# Mutating a minibinder against a MIP18 family-like protein

The target is a MIP18 family-like domain-containing protein from Mesangiospermae.

Target sequence: MELINANPVIHEKRERRTRQAPENIDENAPEAIDQLEIFDHIRDIKDPEHPYSLEDLNVVNEDSVEINDELSHVRVTFTPTVEHCSMATIIGLCLRVKLMRSLPPRYKVDIRLTPGSHATEAAVNKQLSDKERVAAALENSNLLDIVEECLSPTLG

Starting binder sequence: PPPSLEEVRRKYRRLLRAMLDLYEIYAEEFDDIEDEETRRKYARELAEFREYMERYIEEVKRLQ

Predicted starting complex, target first:
Amino acid sequence: MELINANPVIHEKRERRTRQAPENIDENAPEAIDQLEIFDHIRDIKDPEHPYSLEDLNVVNEDSVEINDELSHVRVTFTPTVEHCSMATIIGLCLRVKLMRSLPPRYKVDIRLTPGSHATEAAVNKQLSDKERVAAALENSNLLDIVEECLSPTLG
Amino acid sequence: PPPSLEEVRRKYRRLLRAMLDLYEIYAEEFDDIEDEETRRKYARELAEFREYMERYIEEVKRLQ
């Protein structure tokens, strides 16, 4: 069991597609949010430990996003580079904050570890699903500073 | 390009502090004995991260 990954594998980035109007063209229908739009919100988030994006480290990829726009529900599964509970939770907080800021208020955001990818999966998933503890964590200045730094590459 | 010793120190101190604060936030939930194992796991992992950080900083220092 490894809690720290000093030499992460760097994945080849996929070419960023220019986001066009949703293909749901037709009759004045409200714009639908799709999987790639969600992925574009999170792909440039910086890893807290390494000087690489979550996409670079394959923490997230296009297949990490599951969306049901009709129910306004999104789930992102992520695979951290280390098995440390707190580091994984920090990455999960970054994902949650970015999506909560980027999506309409009606969306429910569900952030989880990729099943089978982490020895402490249950503990981390419990932490990330505890809305009161998540809110308390994000009111903590040290945690918020880390999260905001990780999100800074996505401001644009 | 590799980060400077000062950048490495700052990054890991900030991470460790954030991880300690996270532990304290969730540890307040661990008042019950039934959650004691989870609290011990977090404390153990923090100690291991601190040890890793110290070793990595020493290695960066030797390469300077």

All structures here are computed, and each verdict on binding is drawn from their modelled interfaces rather than from measurement.

What does E45V+E48R do to the starting design?

Prediction: The mutant is a far poorer predicted binder, so the start remains the best design so far. Neither glutamate, both on binder helix 2, has a steady target contact, yet the mutant cannot be placed reliably on the target. The contacts do not explain the loss.

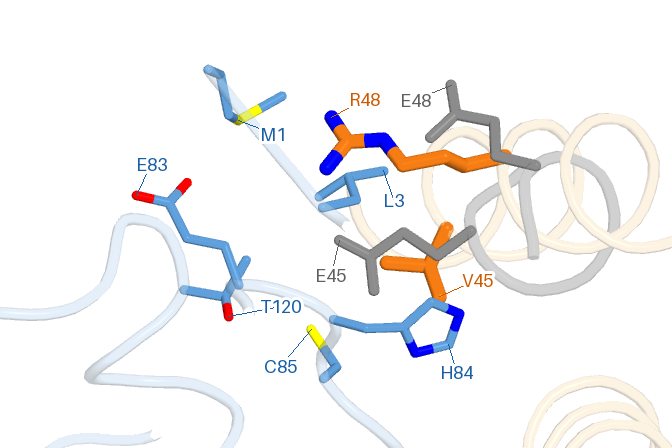
E45V+E48R laid onto the earlier pose, with old side chains gray, new ones orange, and target residues, including His84, Cys85 and Thr120, blue. Throughout, dashed lines are the polar contacts of just the one model drawn; the discussion ignores those that don't recur across predictions.

How does K11D+E45R compare with the start?

Prediction: Predicted affinity is lower. Lys11, on binder helix 1, lies against target Glu49 and hydrogen bonds to its backbone. Asp11 instead sits near target Glu149, where the like charges probably repel. Binder Arg45 reaches target Thr120 and Ala123, but the pose shifts and binder Tyr52 loses its hydrogen bond to Glu49.

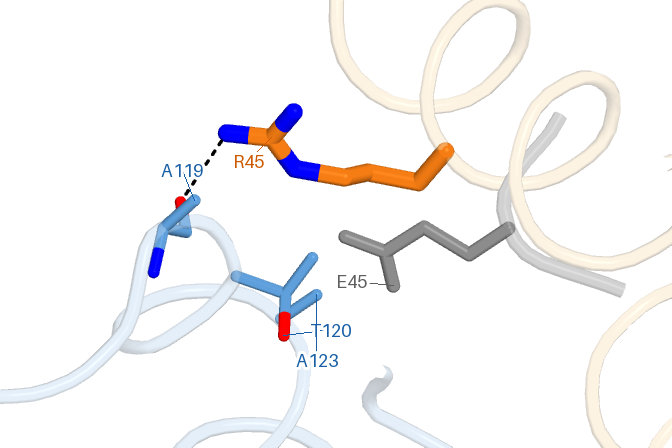
E45R beside target Ala119, Thr120 and Ala123, with the old binder laid onto the new pose.

What happens with A18Q+K41Y+E45R?

Prediction: The combination is computed to be strongly unfavorable, and no dependable pose emerges. Of the three original binder residues, only Ala18 steadily touches the target, at Leu143. A longer, polar glutamine may fit that hydrophobic spot badly, though its effect is not isolated.

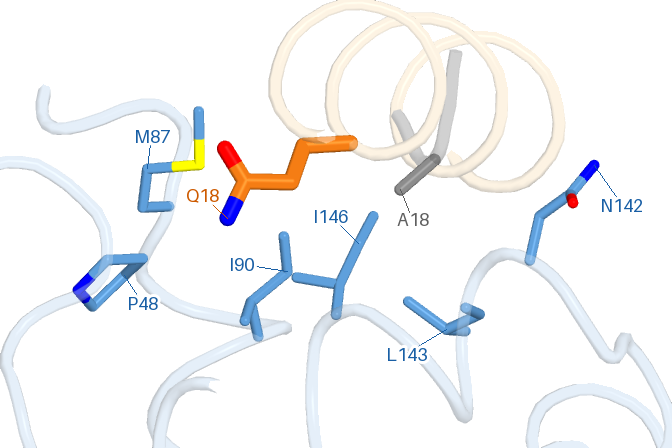
A18Q among target Met87, Ile90, Leu143 and Ile146.

How does A18L+Y42W+F49H fare?

Prediction: It is predicted to bind worse than the start. Binder Leu18 reaches beyond target Leu143 to Ile90, Asn142 and Ile146, but nearby binder Leu15 loses target Pro48, Glu49 and Ile146, suggesting that the added bulk displaces it. On binder helix 2, His49 gives up the contact Phe49 makes with target His84, and Trp42 finds no steady partner.

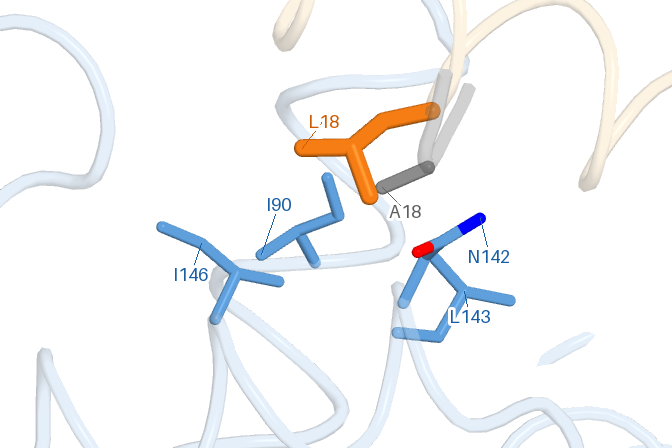
A18L with target Ile90, Asn142, Leu143 and Ile146.

What is the effect of L15I+M19V?

Prediction: This mutant is a poorer predicted binder. Binder Leu15 spans target Pro48, Glu49, Met87 and Ile146, whereas Ile15 keeps only Met87. Binder Met19 covers target Ser86 and Met87, whereas Val19 keeps only Ser86. Both replacements are hydrophobic, but they branch close to the backbone and may lack the shape or reach for this surface.

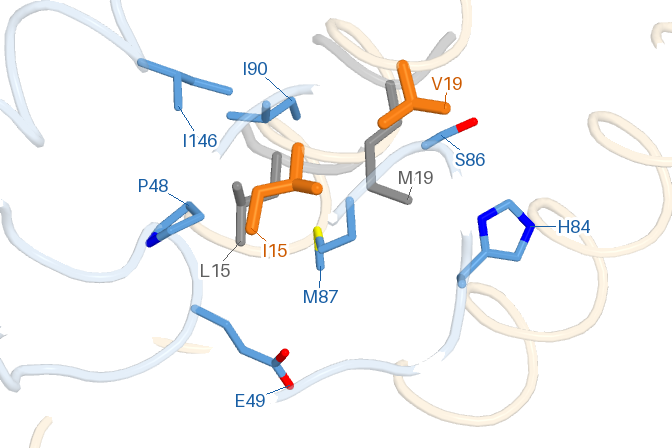
L15I+M19V near target Pro48, Glu49, Ser86, Met87 and Ile146.

Does I25T+E45L+L46H change predicted binding?

Prediction: Predicted affinity is much lower. Binder Thr25 still meets target Ala137, as Ile25 does, and adds Ala136, while binder positions 45 and 46 have no steady contact before or after. The salt bridge to target Arg133 passes from binder Glu29 to Glu28, and binder Tyr52 loses its bond to target Glu49. These changes do not clearly account for so large a drop.

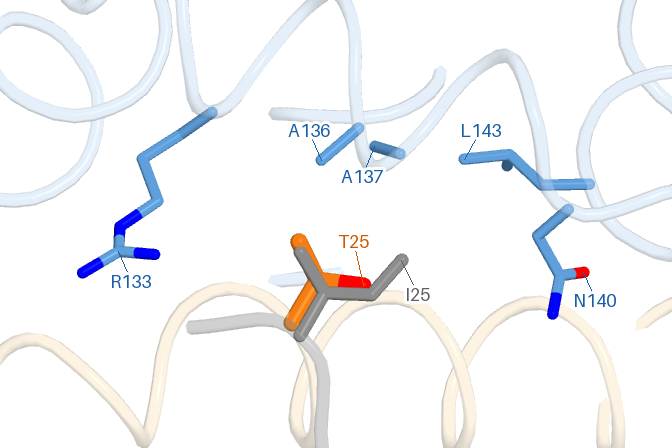
I25T beside target Arg133, Ala136 and Ala137.

What follows from L15D+I25V?

Prediction: The mutant is predicted to bind far worse, and its position on the target is uncertain. Aspartate puts a negative charge where binder Leu15 meets hydrophobic side chains and the target's acidic Glu49, a likely mismatch. Valine also shortens the binder side chain resting on target Ala137.

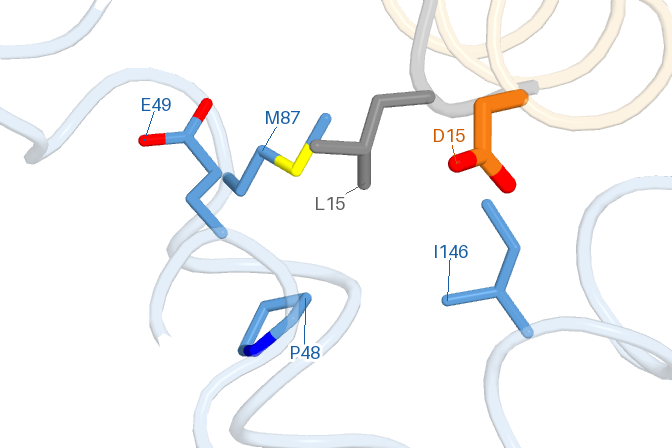
L15D with target Pro48, Glu49, Met87 and Ile146.

How does the binder respond to R14W+M19N+L22S?

Prediction: The set is computed to be highly unfavorable, with no trustworthy pose. Binder Arg14 forms a salt bridge with target Glu149, which tryptophan cannot make. Binder Met19 and Leu22 together cover target Ser86, Met87, Thr89, Ile90 and Leu143, so smaller polar replacements probably strip away much of the hydrophobic interface.

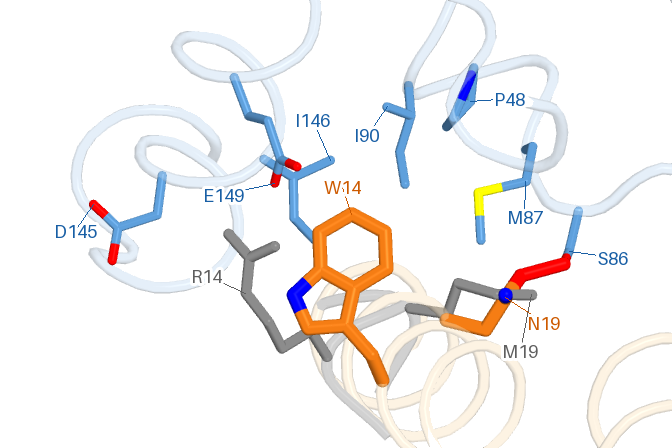
R14W+M19N near target Ser86, Met87, Ile146 and Glu149.

What about M19L+Y42T?

Prediction: Predicted affinity is about unchanged, and the starting design is kept. Binder Leu19 preserves methionine's contacts with target Ser86 and Met87 and adds Ile90, so leucine appears to be a workable substitute. Binder Tyr42 only grazes target Ala123 in this design, leaving threonine little to lose.

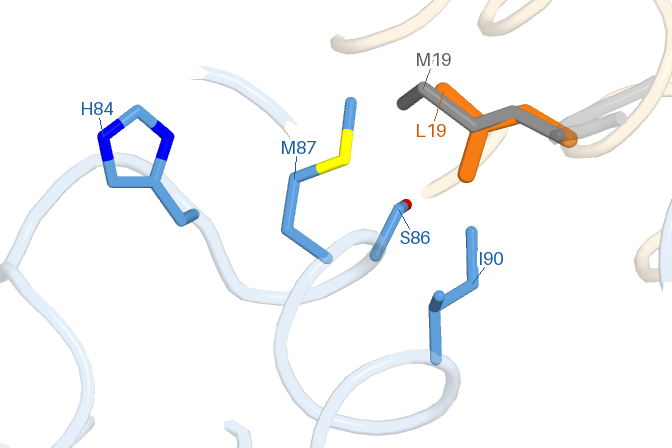
M19L among target His84, Ser86, Met87 and Ile90.

Where does Y12H+L15K+L46I stand against the start?

Prediction: It is a much poorer predicted binder and has no reliable placement. Binder Tyr12 and Leu46 lack steady target contacts, which points tentatively to the loss of Leu15. Even with target Glu49 nearby, lysine's charge may be costly to bury against Pro48, Met87 and Ile146.

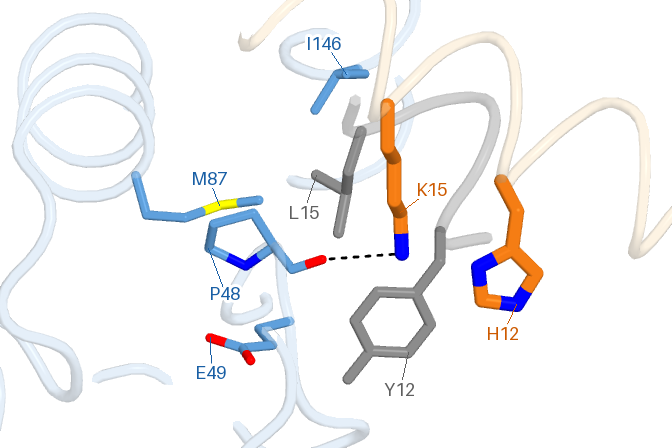
Y12H+L15K with target Pro48, Glu49, Met87 and Ile146.

What comes of D21M+E45H?

Prediction: The pair is computed to be unfavorable. Binder Asp21 hydrogen bonds to target Asn140 and Asn142, while Met21 merely rests against Ala137 and Asn140. Binder His45 gains target Thr120 and Ala123, but binder Leu15 slips off target Pro48 and Glu49. The two asparagines may prefer a polar partner.

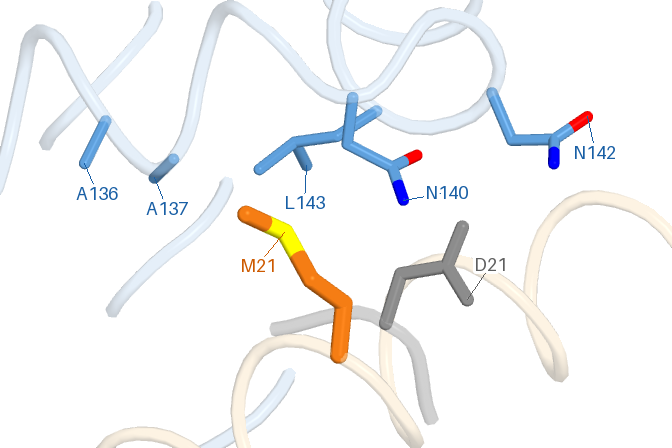
D21M beside target Ala137, Asn140 and Asn142.

How does L15F+R17W turn out?

Prediction: Predicted affinity is far lower, and the complex cannot be modelled with confidence. Large rings replace binder Leu15, in the patch around target Met87, and binder Arg17, against target Asn142. Crowding is plausible, but neither mutation can be singled out.

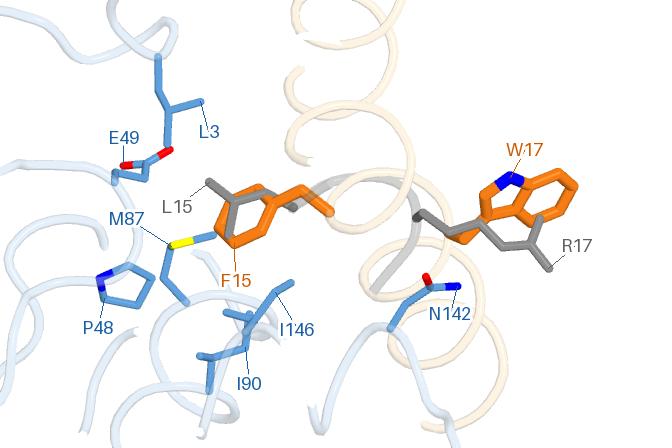
L15F+R17W near target Pro48, Met87, Asn142 and Ile146.

What does L15H+K41H do?

Prediction: This mutant is predicted to bind worse than the start. Binder His15 hydrogen bonds to the backbone of target Pro48 and keeps Glu49 and Met87, while binder His41 reaches target Thr120. However, target Ile146 loses contact with binder positions 14 and 15, and binder Tyr52 no longer bonds to Glu49. The new contacts apparently do not repay these losses.

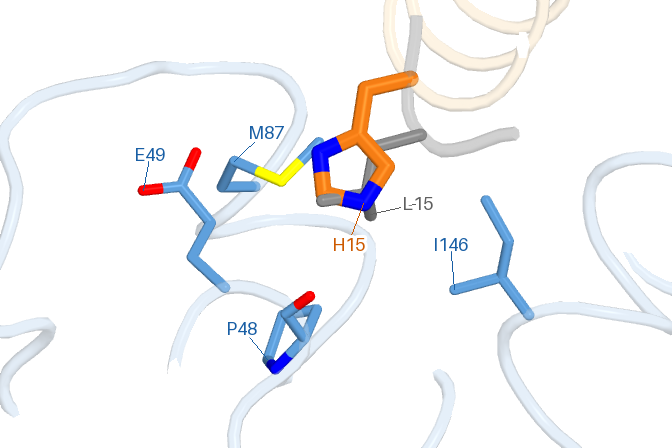
L15H with target Pro48, Glu49, Met87 and Ile146.

How does E29T+E45A fare?

Prediction: It is a far better predicted binder and becomes the best design so far. Binder Glu29 forms a salt bridge with target Arg133, whereas the shorter Thr29 hydrogen bonds to both Gln127 and Arg133 and touches Lys126. Binder Ala45 settles against target Thr120, where glutamate has no steady contact. Binder Ala18, Ile25 and Tyr26 also gain target Asn142, Arg133 and Thr89, respectively. Smaller side chains may let both helices sit closer, though the credit belongs to the pair.

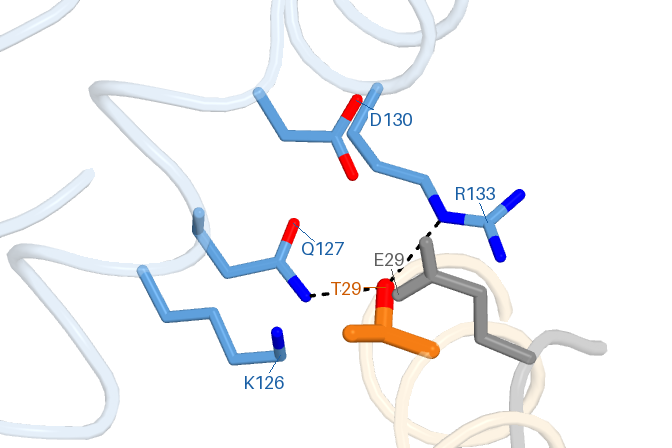
E29T among target Lys126, Gln127, Asp130 and Arg133.

With E29T+E45A carried forward, what does I25E+Y42F do?

Prediction: The mutant is predicted to bind much worse, and no convincing pose is found. In the best design so far, binder Ile25 lies against target Arg133, Ala136 and Ala137, and binder Tyr42 now touches target Ala123 and Lys126 and hydrogen bonds to Gln127. Adding a charge at one site and removing the hydroxyl at the other may unsettle this particular arrangement.

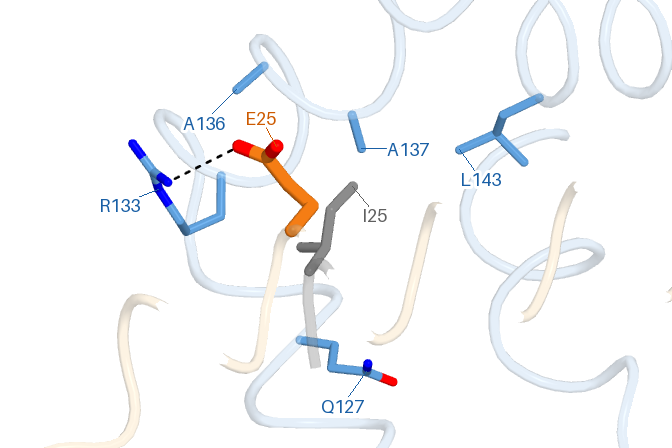
I25E near target Gln127, Arg133, Ala136 and Ala137.

What is the effect of D21S+F49I+Y52E on that same design?

Prediction: Predicted affinity is higher, and all three mutations join the best design so far. Binder Tyr52 hydrogen bonds to target Glu49, but Glu52 bonds instead to the backbone of target Cys85 and Ser86 and to the Ser86 side chain. These residues begin a helix, where free backbone NH groups often suit a carboxylate. Binder Ser21 retains the bonds to target Asn140 and Asn142 and adds contact with Leu143, while binder Ile49 keeps target Cys85 but gives up Ser86. Glu52 is a plausible contributor, although it is not tested alone.

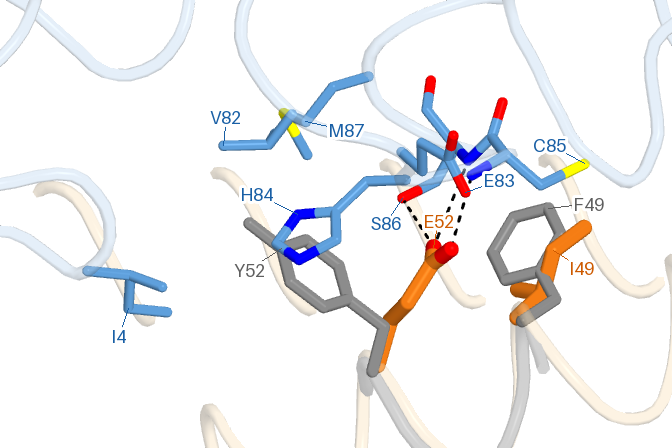
F49I+Y52E beside target His84, Cys85, Ser86 and Met87.

What happens when L5Y+L15F+R44W is added?

Prediction: The addition is computed to be unfavorable and is not kept. Binder Leu15 now touches only target Met87, and Phe15 extends to Pro48, Glu49 and Ile146. Yet binder Tyr5 loses leucine's contact with target Met1, and binder Trp44 only brushes target Thr120, on which arginine rests. Losses at these edges may outweigh the ring's extra contacts.

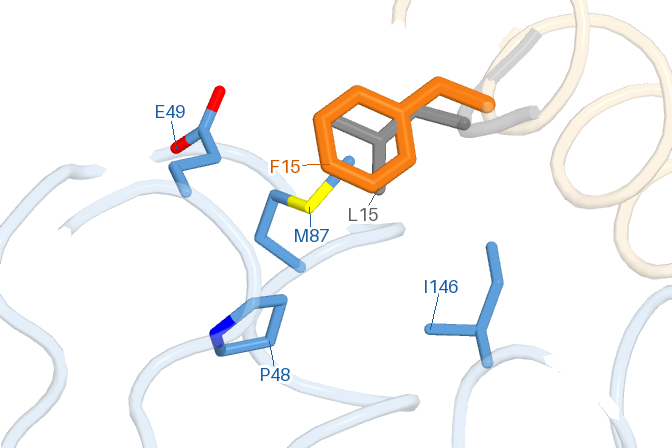
L15F with target Pro48, Glu49, Met87 and Ile146.

How does K11H+I25E+Y42F compare with the best design so far?

Prediction: It is predicted to bind about equally well and is not carried forward. Binder His11 keeps lysine's hydrogen bond to the target Pro48 backbone, loses Glu49 and avoids the like charge near target Lys46. Binder Glu25 forms a salt bridge with target Arg133, while binder Phe42 stays on target Ala123 and Lys126 without tyrosine's hydrogen bonds. Gains and losses may cancel. Since I25E+Y42F is strongly unfavorable in the earlier prediction, its effect seems to depend on the rest of the binder.

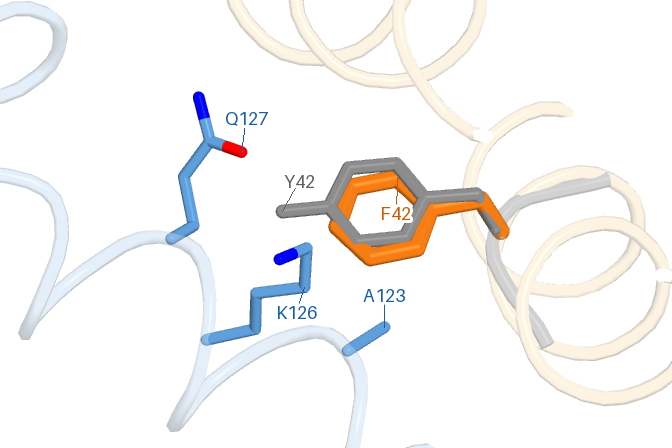
Y42F beside target Ala123, Lys126 and Gln127.

The best design overall carries D21S+E29T+E45A+F49I+Y52E and is predicted to bind far better than the start.

Final binder sequence: PPPSLEEVRRKYRRLLRAMLSLYEIYAETFDDIEDEETRRKYARALAEIREEMERYIEEVKRLQ

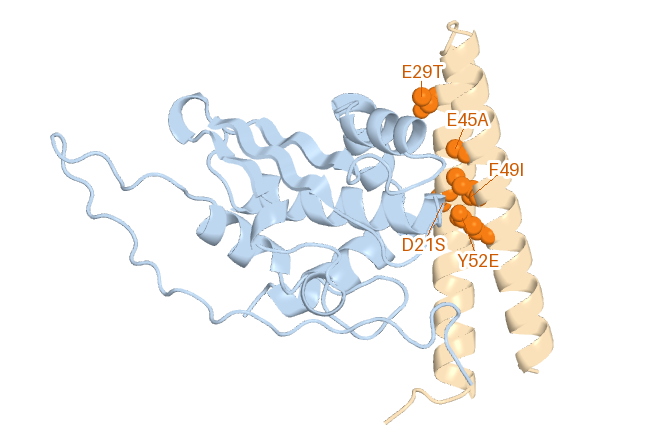
The whole final complex, with the target pale blue, the binder pale orange and the side chains that differ from the start as orange spheres.

What does this target want from a binder?

The predictions favor a hydrophobic face on binder helix 1, with Leu15, Met19 and Leu22 covering the target surface around Met87, Ile90 and Leu143, and leucine tolerated at position 19. Around that face they favor polar binder residues: Arg14 for target Asp145 and Glu149, a small hydrogen-bonding residue at 21 for target Asn140 and Asn142, and threonine at 29 for target Gln127. On binder helix 2, they favor alanine at 45 against target Thr120, and isoleucine at 49 with glutamate at 52 by target Cys85 and Ser86. Binder Tyr26 and Tyr42 add aromatic packing and hydrogen bonds around target Thr89, Ala123 and Gln127.

The predictions disfavor mutants with charged, aromatic or beta-branched replacements for binder Leu15, larger residues at 18, small polar residues at 19 and 22, or an acid at 11. Every mutant combines several mutations, so these preferences for individual positions remain inferences.